Substitutions in a minibinder against a DUF1572 domain-containing protein

The target was a DUF1572 domain-containing protein from Paenibacillaceae, possibly represented here by a single domain.

Target sequence: MTSTLFTTYQSAVKTRLEEMKRTAEAAIGQLEDSALAWAPEPGSNSITVIVKHMSGNMISRWTEPFTTDGEKPDRNRDAEFIHEELDRAALLDRWEHGWSLFLGQIAALREEQLLTEITIKGRSVTVIEAIEKSLYHNAYHIGQIIYIAKQYRKDQWVSLS

Starting binder sequence: DDDDDDDDDDEIVRSMMAFGEAMLETDDLNDDEKERLREHIEEFRNGNDEAFFEFMRFMDSIF

In silico complex, binder last:
């Protein structure tokens, strides 16, 4: 039997994640394909880079999180921040892959797992803390995506709110 | 409506800087990372033209 508190929490997390995902997609949807590789300043990261990083992070954290470290030994984080020739469909496939793993873990979550400890970068954290950190991580980088999209569109930007 | 767009930009930047400030209070960063984060936040507060982009690059390196 699952408490109302838990089902409310699970639903709230799912709702927040889906809203964040849609907001980022609406920002990306205002952009032509060439804008996805654009950076607002020399040395800045493009939306392509940020999507690669968010996907790599979500895949790493939420693949087999109860039995493997949340920082996978085969993850190449540095490669996430290097330009890669990706068309829009390939980029969004990576985006969807990361989100499907994270949302899938939220959907499969059981109440007794919230305080279970898992390992990220060799350090013990509770599942609920790991979820909160991933929420923060995604929120921050979605803010980056929106900011970059606005900088590119300037007067052509259509408010998302 | 142009005012709405300007407000959105300011709010995004403020939220991202506030996130950086909040990370100074966690145990997730080592002392060196915290000191570097403080420097980027302070450069932004001092009106450095490139400070926000340097802040974002630093955040990407640790986050």
């Amino acid at each position: 039997m699952t408490s109302t508190l838990f089902t409310t929490y699970q639903s709230a997390v799912k709702t927040r994640l889906e809203e964040m995902k849609r907001t980022a997609e609406a920002a990306i949807g205002q952009l032509e394909d060439s804008a996805l590789a654009w950076a607002p300043e020399p040395g800045s990261n493009s939306i392509t880079v940020i999507v690669k990083h968010m996907s790599g992070n979500m895949i790493s954290r939420w693949t087999e999180p109860f039995t493997t470290d949340g920082e996978k030994p085969d993850r190449n984080r540095d490669a996430e921040f290097i330009h890669e020739e990706l068309d829009r469909a390939a980029l969004l496939d990576r985006w969807e892959h990361g989100w499907s793993l994270f949302l899938g873990q939220i959907a499969a979550l059981r109440e007794e797992q919230l305080l279970t400890e898992i390992t990220i970068k060799g350090r013990s954290v509770t599942v609920i803390e790991a979820i909160e950190k991933s929420l923060y991580h995604n929120a921050y980088h979605i803010g980056q995506i929106i900011y970059i999209a606005k900088q590119y569109r300037k007067d052509q930007w259509v408010s998302l709110s | 409506d142009d005012d709405d767009d300007d407000d959105d930009d300011d709010e995004i930047v403020r939220s991202m800087m506030a996130f950086g400030e909040a990370m100074l209070e966690t145990d997730d960063l080592n002392d060196d990372e915290k000191e570097r984060l403080r420097e980027h936040i302070e450069e932004f507060r001092n009106g450095n033209d490139e400070a926000f982009f340097e802040f974002m690059r630093f955040m990407d390196s640790i986050f």

Every structure and every effect reported here came from a computed model of the interface, and none was measured.

Step 1. M56->P was predicted to be a large setback. In the parent sequence, M56 lay in the binder's third helix and rested against Y147 of the target, whereas the variant could not be placed on the target with any confidence. Proline lacks the reach of methionine and the amide hydrogen that a helix needs, so it may have both removed the contact and distorted the helix. The substitution was discarded.

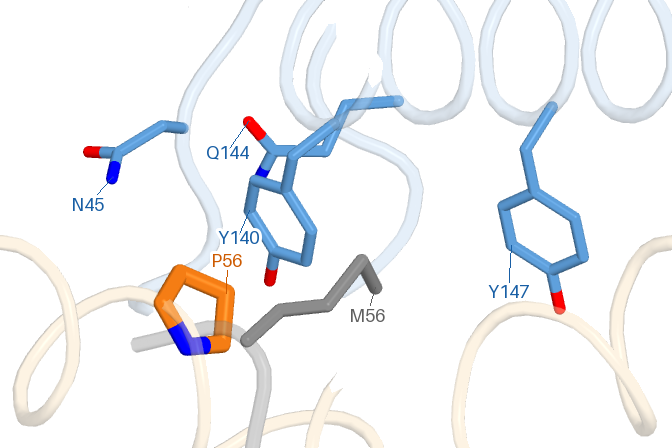
M56->P laid onto the parent's pose near target N45, Y140, Q144 and Y147, with the old side chain in gray, the new one in orange and target residues in blue. Each close-up shows one of several predicted models, with close polar atoms joined by dashes; the text goes by what most predictions agree on, which may be fewer bonds.

Step 2. Once I62->W was in place, the binder was expected to hold the target far more loosely. I62, at the end of the third helix, had only grazed target R77, yet the variant had no reliable binding mode. So slight a contact hardly explained the loss, although the bulky indole may have been difficult to accommodate. Isoleucine was retained.

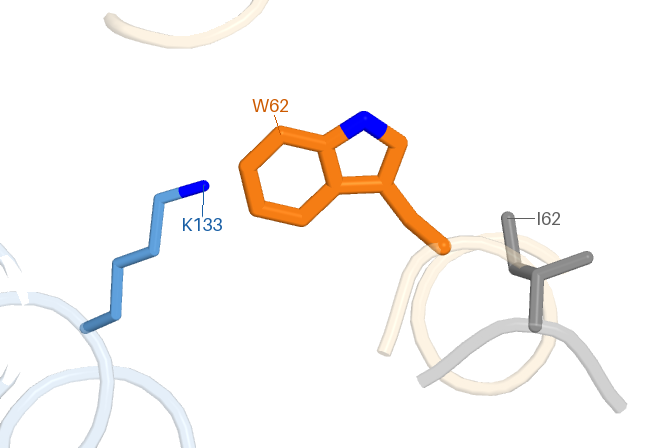
I62->W, shown with target K133.

Step 3. The binder bearing D28->K and D60->R was predicted to engage the target far less tightly than the parent sequence did. D28, in a binder loop, had formed a salt bridge with target K133. D60, in the third helix, had hydrogen-bonded to target N45 and Q144, made a backbone hydrogen bond to R77 and leaned on F81. With both charges reversed, the model found no dependable arrangement of the complex. Positive side chains near the target's K133 and R77 were plausibly repelled, but the two effects could not be separated, and neither substitution was kept.

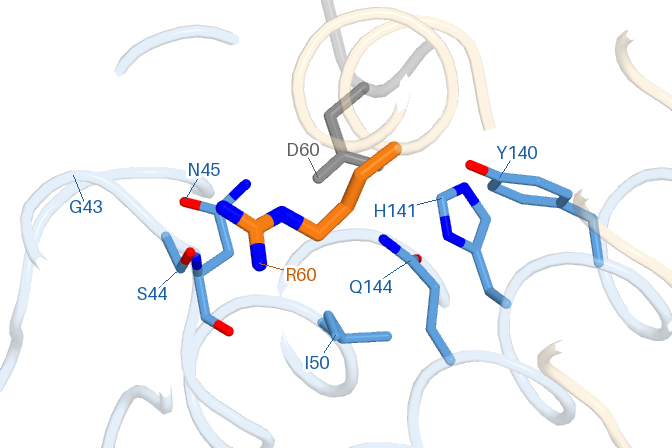
D60->R laid onto the parent's pose among target G43, S44, N45, I50, Y140, H141 and Q144.

Step 4. Introduced into the binder alone, D28->I gave a predicted affinity that was severely compromised. Isoleucine could not pair with target K133, and the placement of the binder again became uncertain. Together with the lysine variant, this suggested that the loop needed its negative charge, though aspartate may also have helped to shape it. D28 stayed.

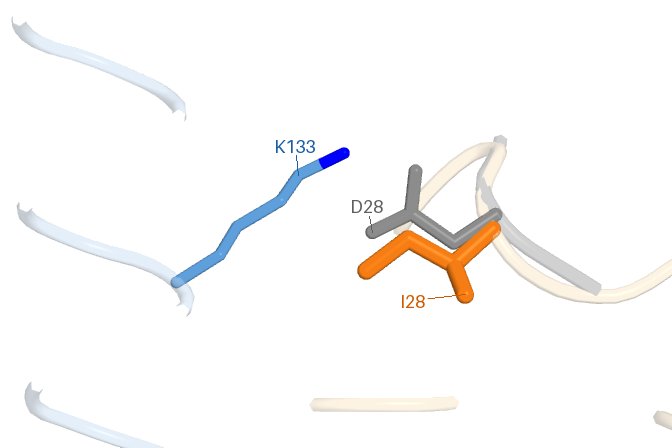
D28->I laid onto the parent's pose beside target K133.

Step 5. For D8->E, the direction of predicted binding was upward. D8, in the binder's first helix, had scarcely reached target K150. Glutamate formed a salt bridge with that lysine and hydrogen bonds with W157 and S159 in the target's C-terminal loop. One extra methylene apparently brought the same charge within range of these partners. The variant became the parent sequence.

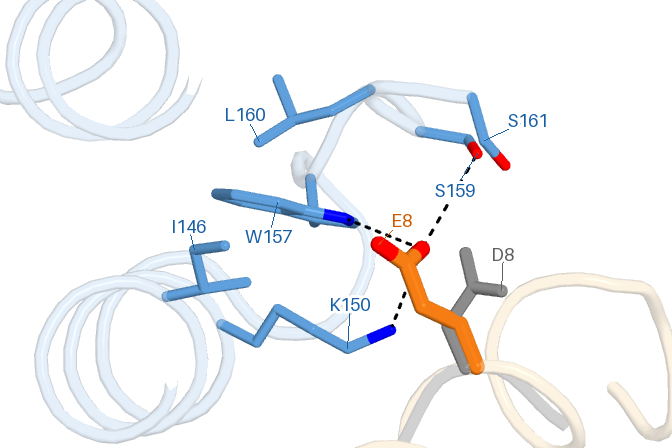
D8->E, shown with target I146, K150, W157, S159, L160 and S161.

Step 6. D9->M was likely an improvement, according to the model. D9, also in the first helix, had lain against target K150 and formed a salt bridge with it. Methionine gave up the charge pair but packed against both K150 and Y147, while binder M16 gained a contact with target G143. An aromatic ring and the aliphatic stem of a lysine offer a largely nonpolar surface, which probably suited methionine better. M9 was carried forward alongside E8.

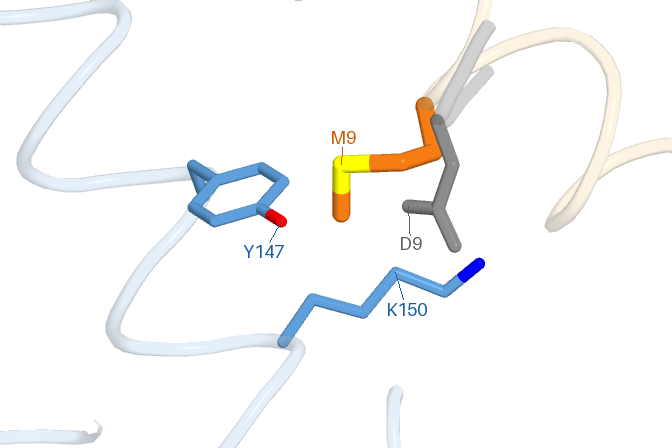
D9->M, shown with target Y147 and K150.

Step 7. With F53->K in place, the binder was expected to hold the target about as well as before. F53, in the third helix, had covered target P40, E41 and Y147, whereas lysine touched only E41 and formed a salt bridge with it. Elsewhere, binder D5 gained a salt bridge with target K150, and binder E8 lost its hydrogen bond to target S159. The new charge pairs may have roughly offset the lost contacts. The parent sequence kept phenylalanine.

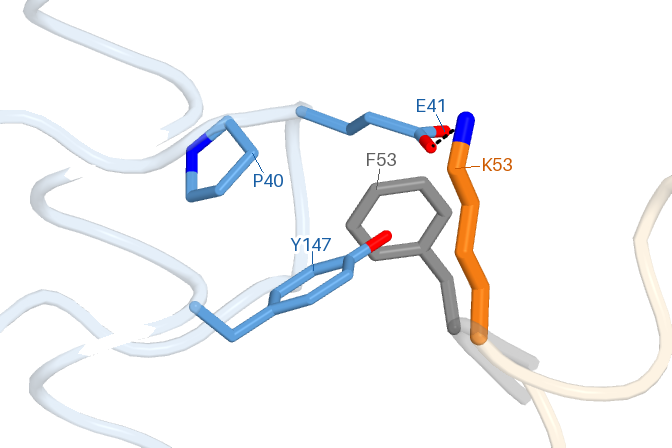
F53->K, shown with target P40, E41 and Y147.

Step 8. The binder bearing the reversion E8->D engaged the target, by prediction, much less tightly than the parent sequence did. In the parent, E8 had hydrogen-bonded to target W157 and S159 and to the backbone of L160 and S161. Aspartate made only glancing contact with K150 and S159. Since the charge was unchanged, the result supported the inference from step 5 that reach mattered here. E8 was retained.

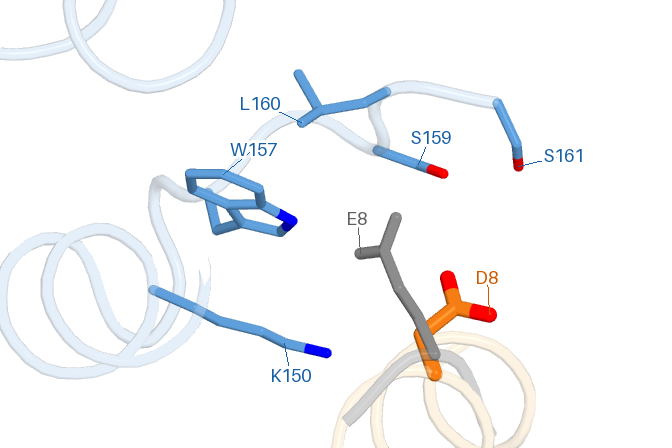
E8->D, shown with target K150, W157, S159, L160 and S161.

Step 9. Introduced into the binder, D60->L sharply reduced the computed affinity. Leucine resembles aspartate in its branching, but its side chain could not supply the hydrogen bonds to target N45 and Q144, and no convincing complex was obtained. Any nonpolar contact it might have offered target F81 was seemingly no replacement for those polar bonds. The substitution was dropped.

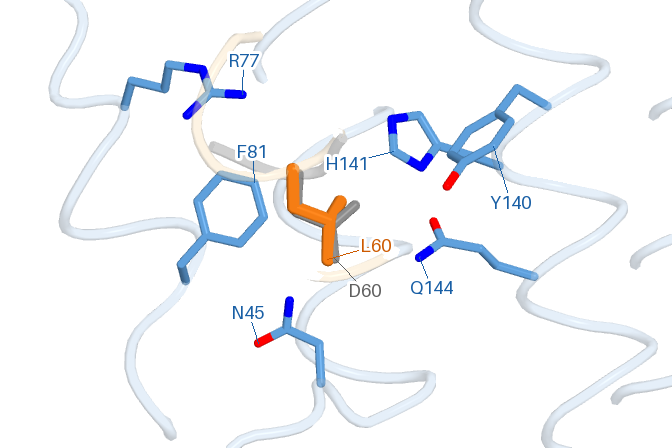
D60->L laid onto the parent's pose among target N45, R77, F81, Y140, H141 and Q144.

Step 10. For S15->M and F63->L together, predicted binding moved upward. S15, in the first helix, had made no lasting contact, whereas methionine reached target A139. At the binder's C-terminus, leucine kept the packing of F63 against target H137 and Y140 and added H141. The backbone hydrogen bond to target R77 survived, but those to H53 and H137 did not. Binder M9 also gained target W157, and binder D5 exchanged a backbone hydrogen bond to target K150 for a bond to the backbone of S159. Broader nonpolar packing was a plausible cause, although neither substitution could be credited individually. Both entered the parent sequence.

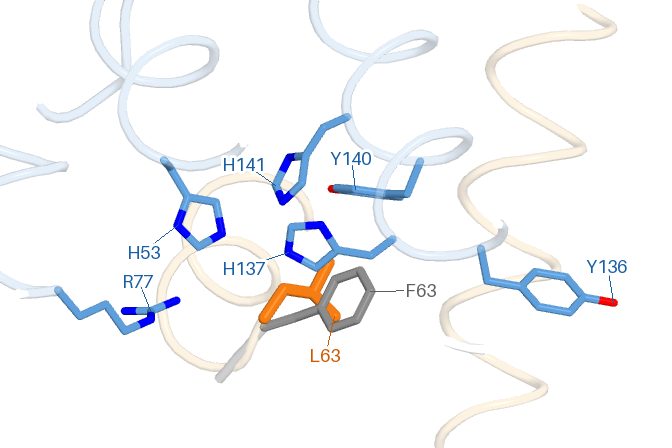
F63->L, shown with target H53, R77, Y136, H137, Y140 and H141.

Step 11. E8->Q combined with D27->Q was predicted to be a major setback. Q8 held none of the bonds that E8 had made to the target's C-terminal loop, and Q27, in a binder loop, lost the backbone hydrogen bond from D27 to target R123. Binder D5 and M9 also lost their contacts with target S159 and W157, and the hydrogen bond of binder R57 shifted from target S44 to the backbone of G43. Glutamine is about as long as glutamate, so position 8 may have needed charge as well as reach, but the accompanying substitution left this unproven. Both were rejected.

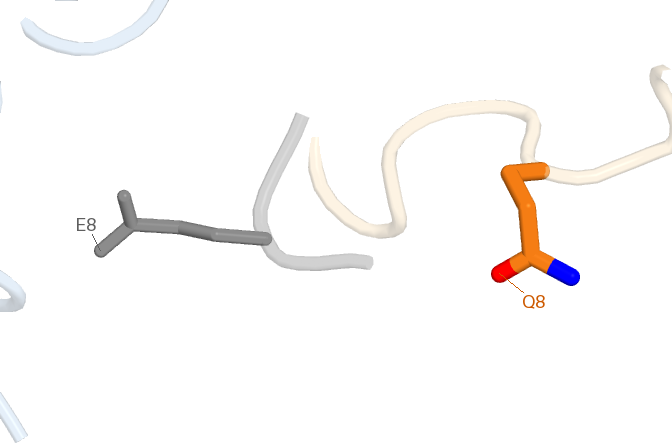
E8->Q with the parent binder laid onto the variant's pose, where no target residue was close enough to draw.

Step 12. Once M23->L was made, the binder's modelled hold on the target was essentially unchanged. M23, in the first helix, had no persistent partner, while leucine lay against target Y136 and made a backbone hydrogen bond to it. However, binder D5 lost its bond to target S159, and binder R57 lost its contacts with target S44. The gains and losses perhaps cancelled, and methionine was kept.

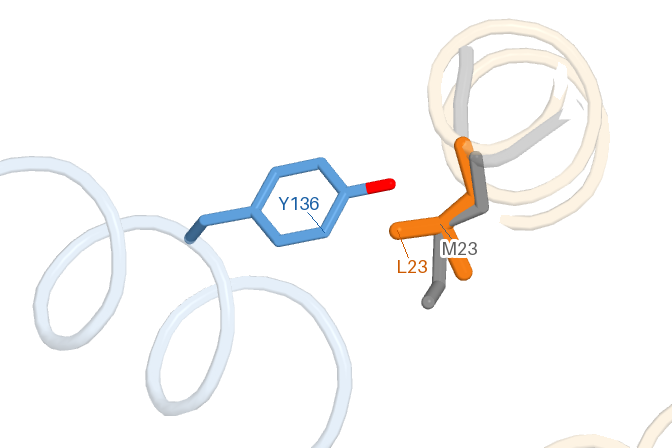
M23->L, shown with target Y136.

Step 13. The binder bearing M59->I was computed to engage the target far less tightly than the parent sequence did. Both residues packed against target Y140 from the third helix, so the contacts did not account for the difference. One possibility was that isoleucine, being shorter and branched close to the backbone, fitted the helix or the ring less well than flexible methionine. M59 remained.

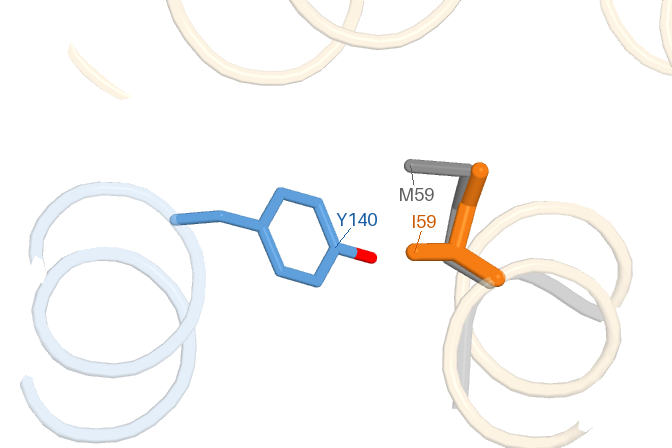
M59->I, shown with target Y140.

Step 14. Introduced into the binder, N48->D left the predicted affinity roughly conserved. Neither residue at this loop position made sustained contact with the target, which probably explained why the added charge mattered little. Binder R57 lost its hydrogen bond to target S44, and binder L63 its contact with target H141, without evident cost. The parent sequence was unchanged.

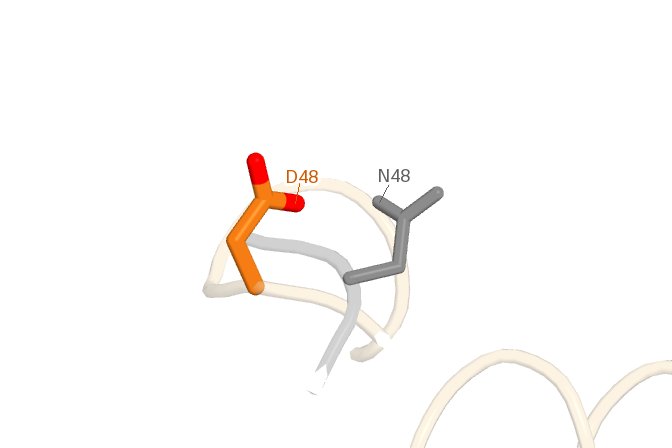
N48->D, with no target residue close enough to draw.

Step 15. For S61->W, the direction of predicted binding was steeply downward. S61, late in the third helix, had only brushed target R77, and the variant made a backbone hydrogen bond to it, which required nothing of the indole. Binder F19 gained target A139, but the D5 bond to target S159 and the M9 contact with target W157 disappeared. Binder D5 bonded to target K150 instead, and binder R57 moved its hydrogen bond from target S44 to G43. These scattered changes suggested that the large side chain had shifted the binder's seating. Serine was retained.

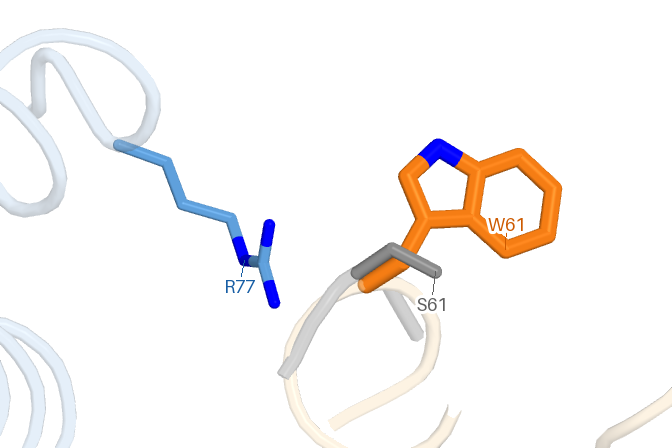
S61->W, shown with target R77.

Step 16. M9->V was likely a setback in the model, though a smaller one than the other losses. Valine still packed against target Y147 and K150 but no longer reached W157. Considered with the original aspartate, this implied that the position favored a side chain both nonpolar and long. Methionine stayed.

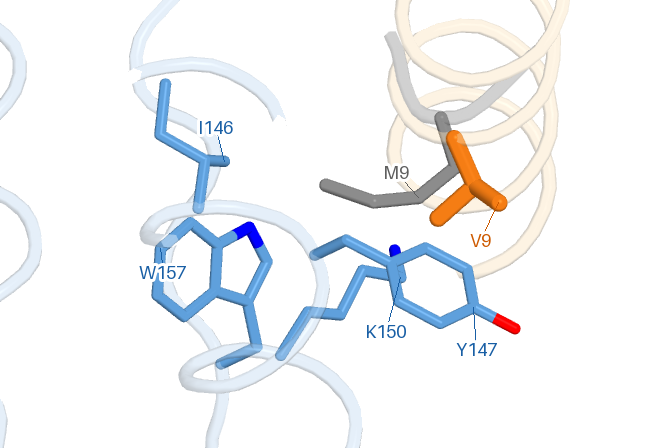
M9->V, shown with target I146, Y147, K150 and W157.

Step 17. With D60->E in place, the binder was expected to hold the target far more loosely. Although the charge was preserved, no trustworthy complex emerged to replace the one in which D60 bonded to target N45 and Q144. Arginine, leucine and glutamate had now all fared poorly here, the first in a paired substitution, suggesting that the site required both a carboxylate and the short reach of aspartate. The substitution was not kept.

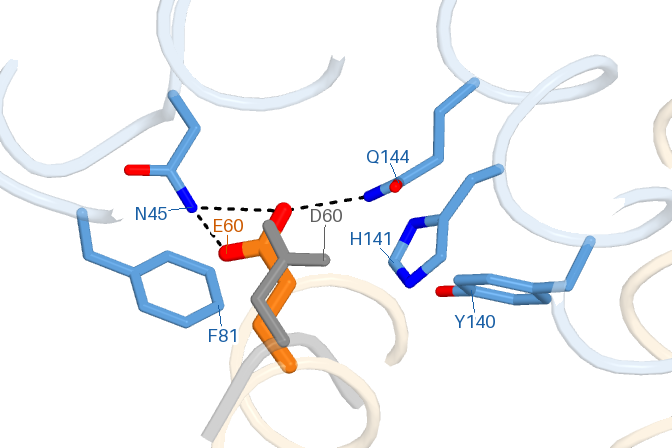
D60->E, shown with target N45, F81, Y140, H141 and Q144.

The best design was the one reached in step 10, carrying D8->E, D9->M, S15->M and F63->L. Its interface was modelled with confidence, and it was predicted to bind far better than the starting binder.

Final binder sequence: DDDDDDDEMDEIVRMMMAFGEAMLETDDLNDDEKERLREHIEEFRNGNDEAFFEFMRFMDSIL

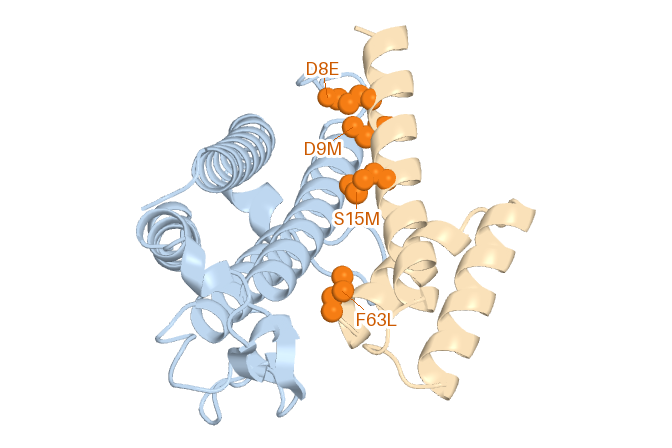
The final complex, with the target in pale blue, the binder in pale orange and the side chains that differ from the start as orange spheres.

The predictions favored a binder whose first and third helices laid nonpolar side chains along the target surface from Y136 to K150. Target Y147 was met by binder M9, V13, F52, F53 and M56, and target Y140 by binder M16, F19, M59 and L63. Methionine was preferred to the shorter, branched alternatives at positions 9 and 59, while M15 and L63 were favored as a pair. Around this patch, three acidic binder residues appeared important: glutamate at 8 to reach the target's W157 to S161 loop, aspartate at 28 to pair with target K133, and aspartate at 60 to bond with target N45 and Q144. Binder positions 23, 48 and 53 each tolerated the one alternative tried. The predictions argued against shortening E8, lengthening D60, removing the charge at 28 or 60, placing proline at 56, or putting tryptophan at 61 or 62.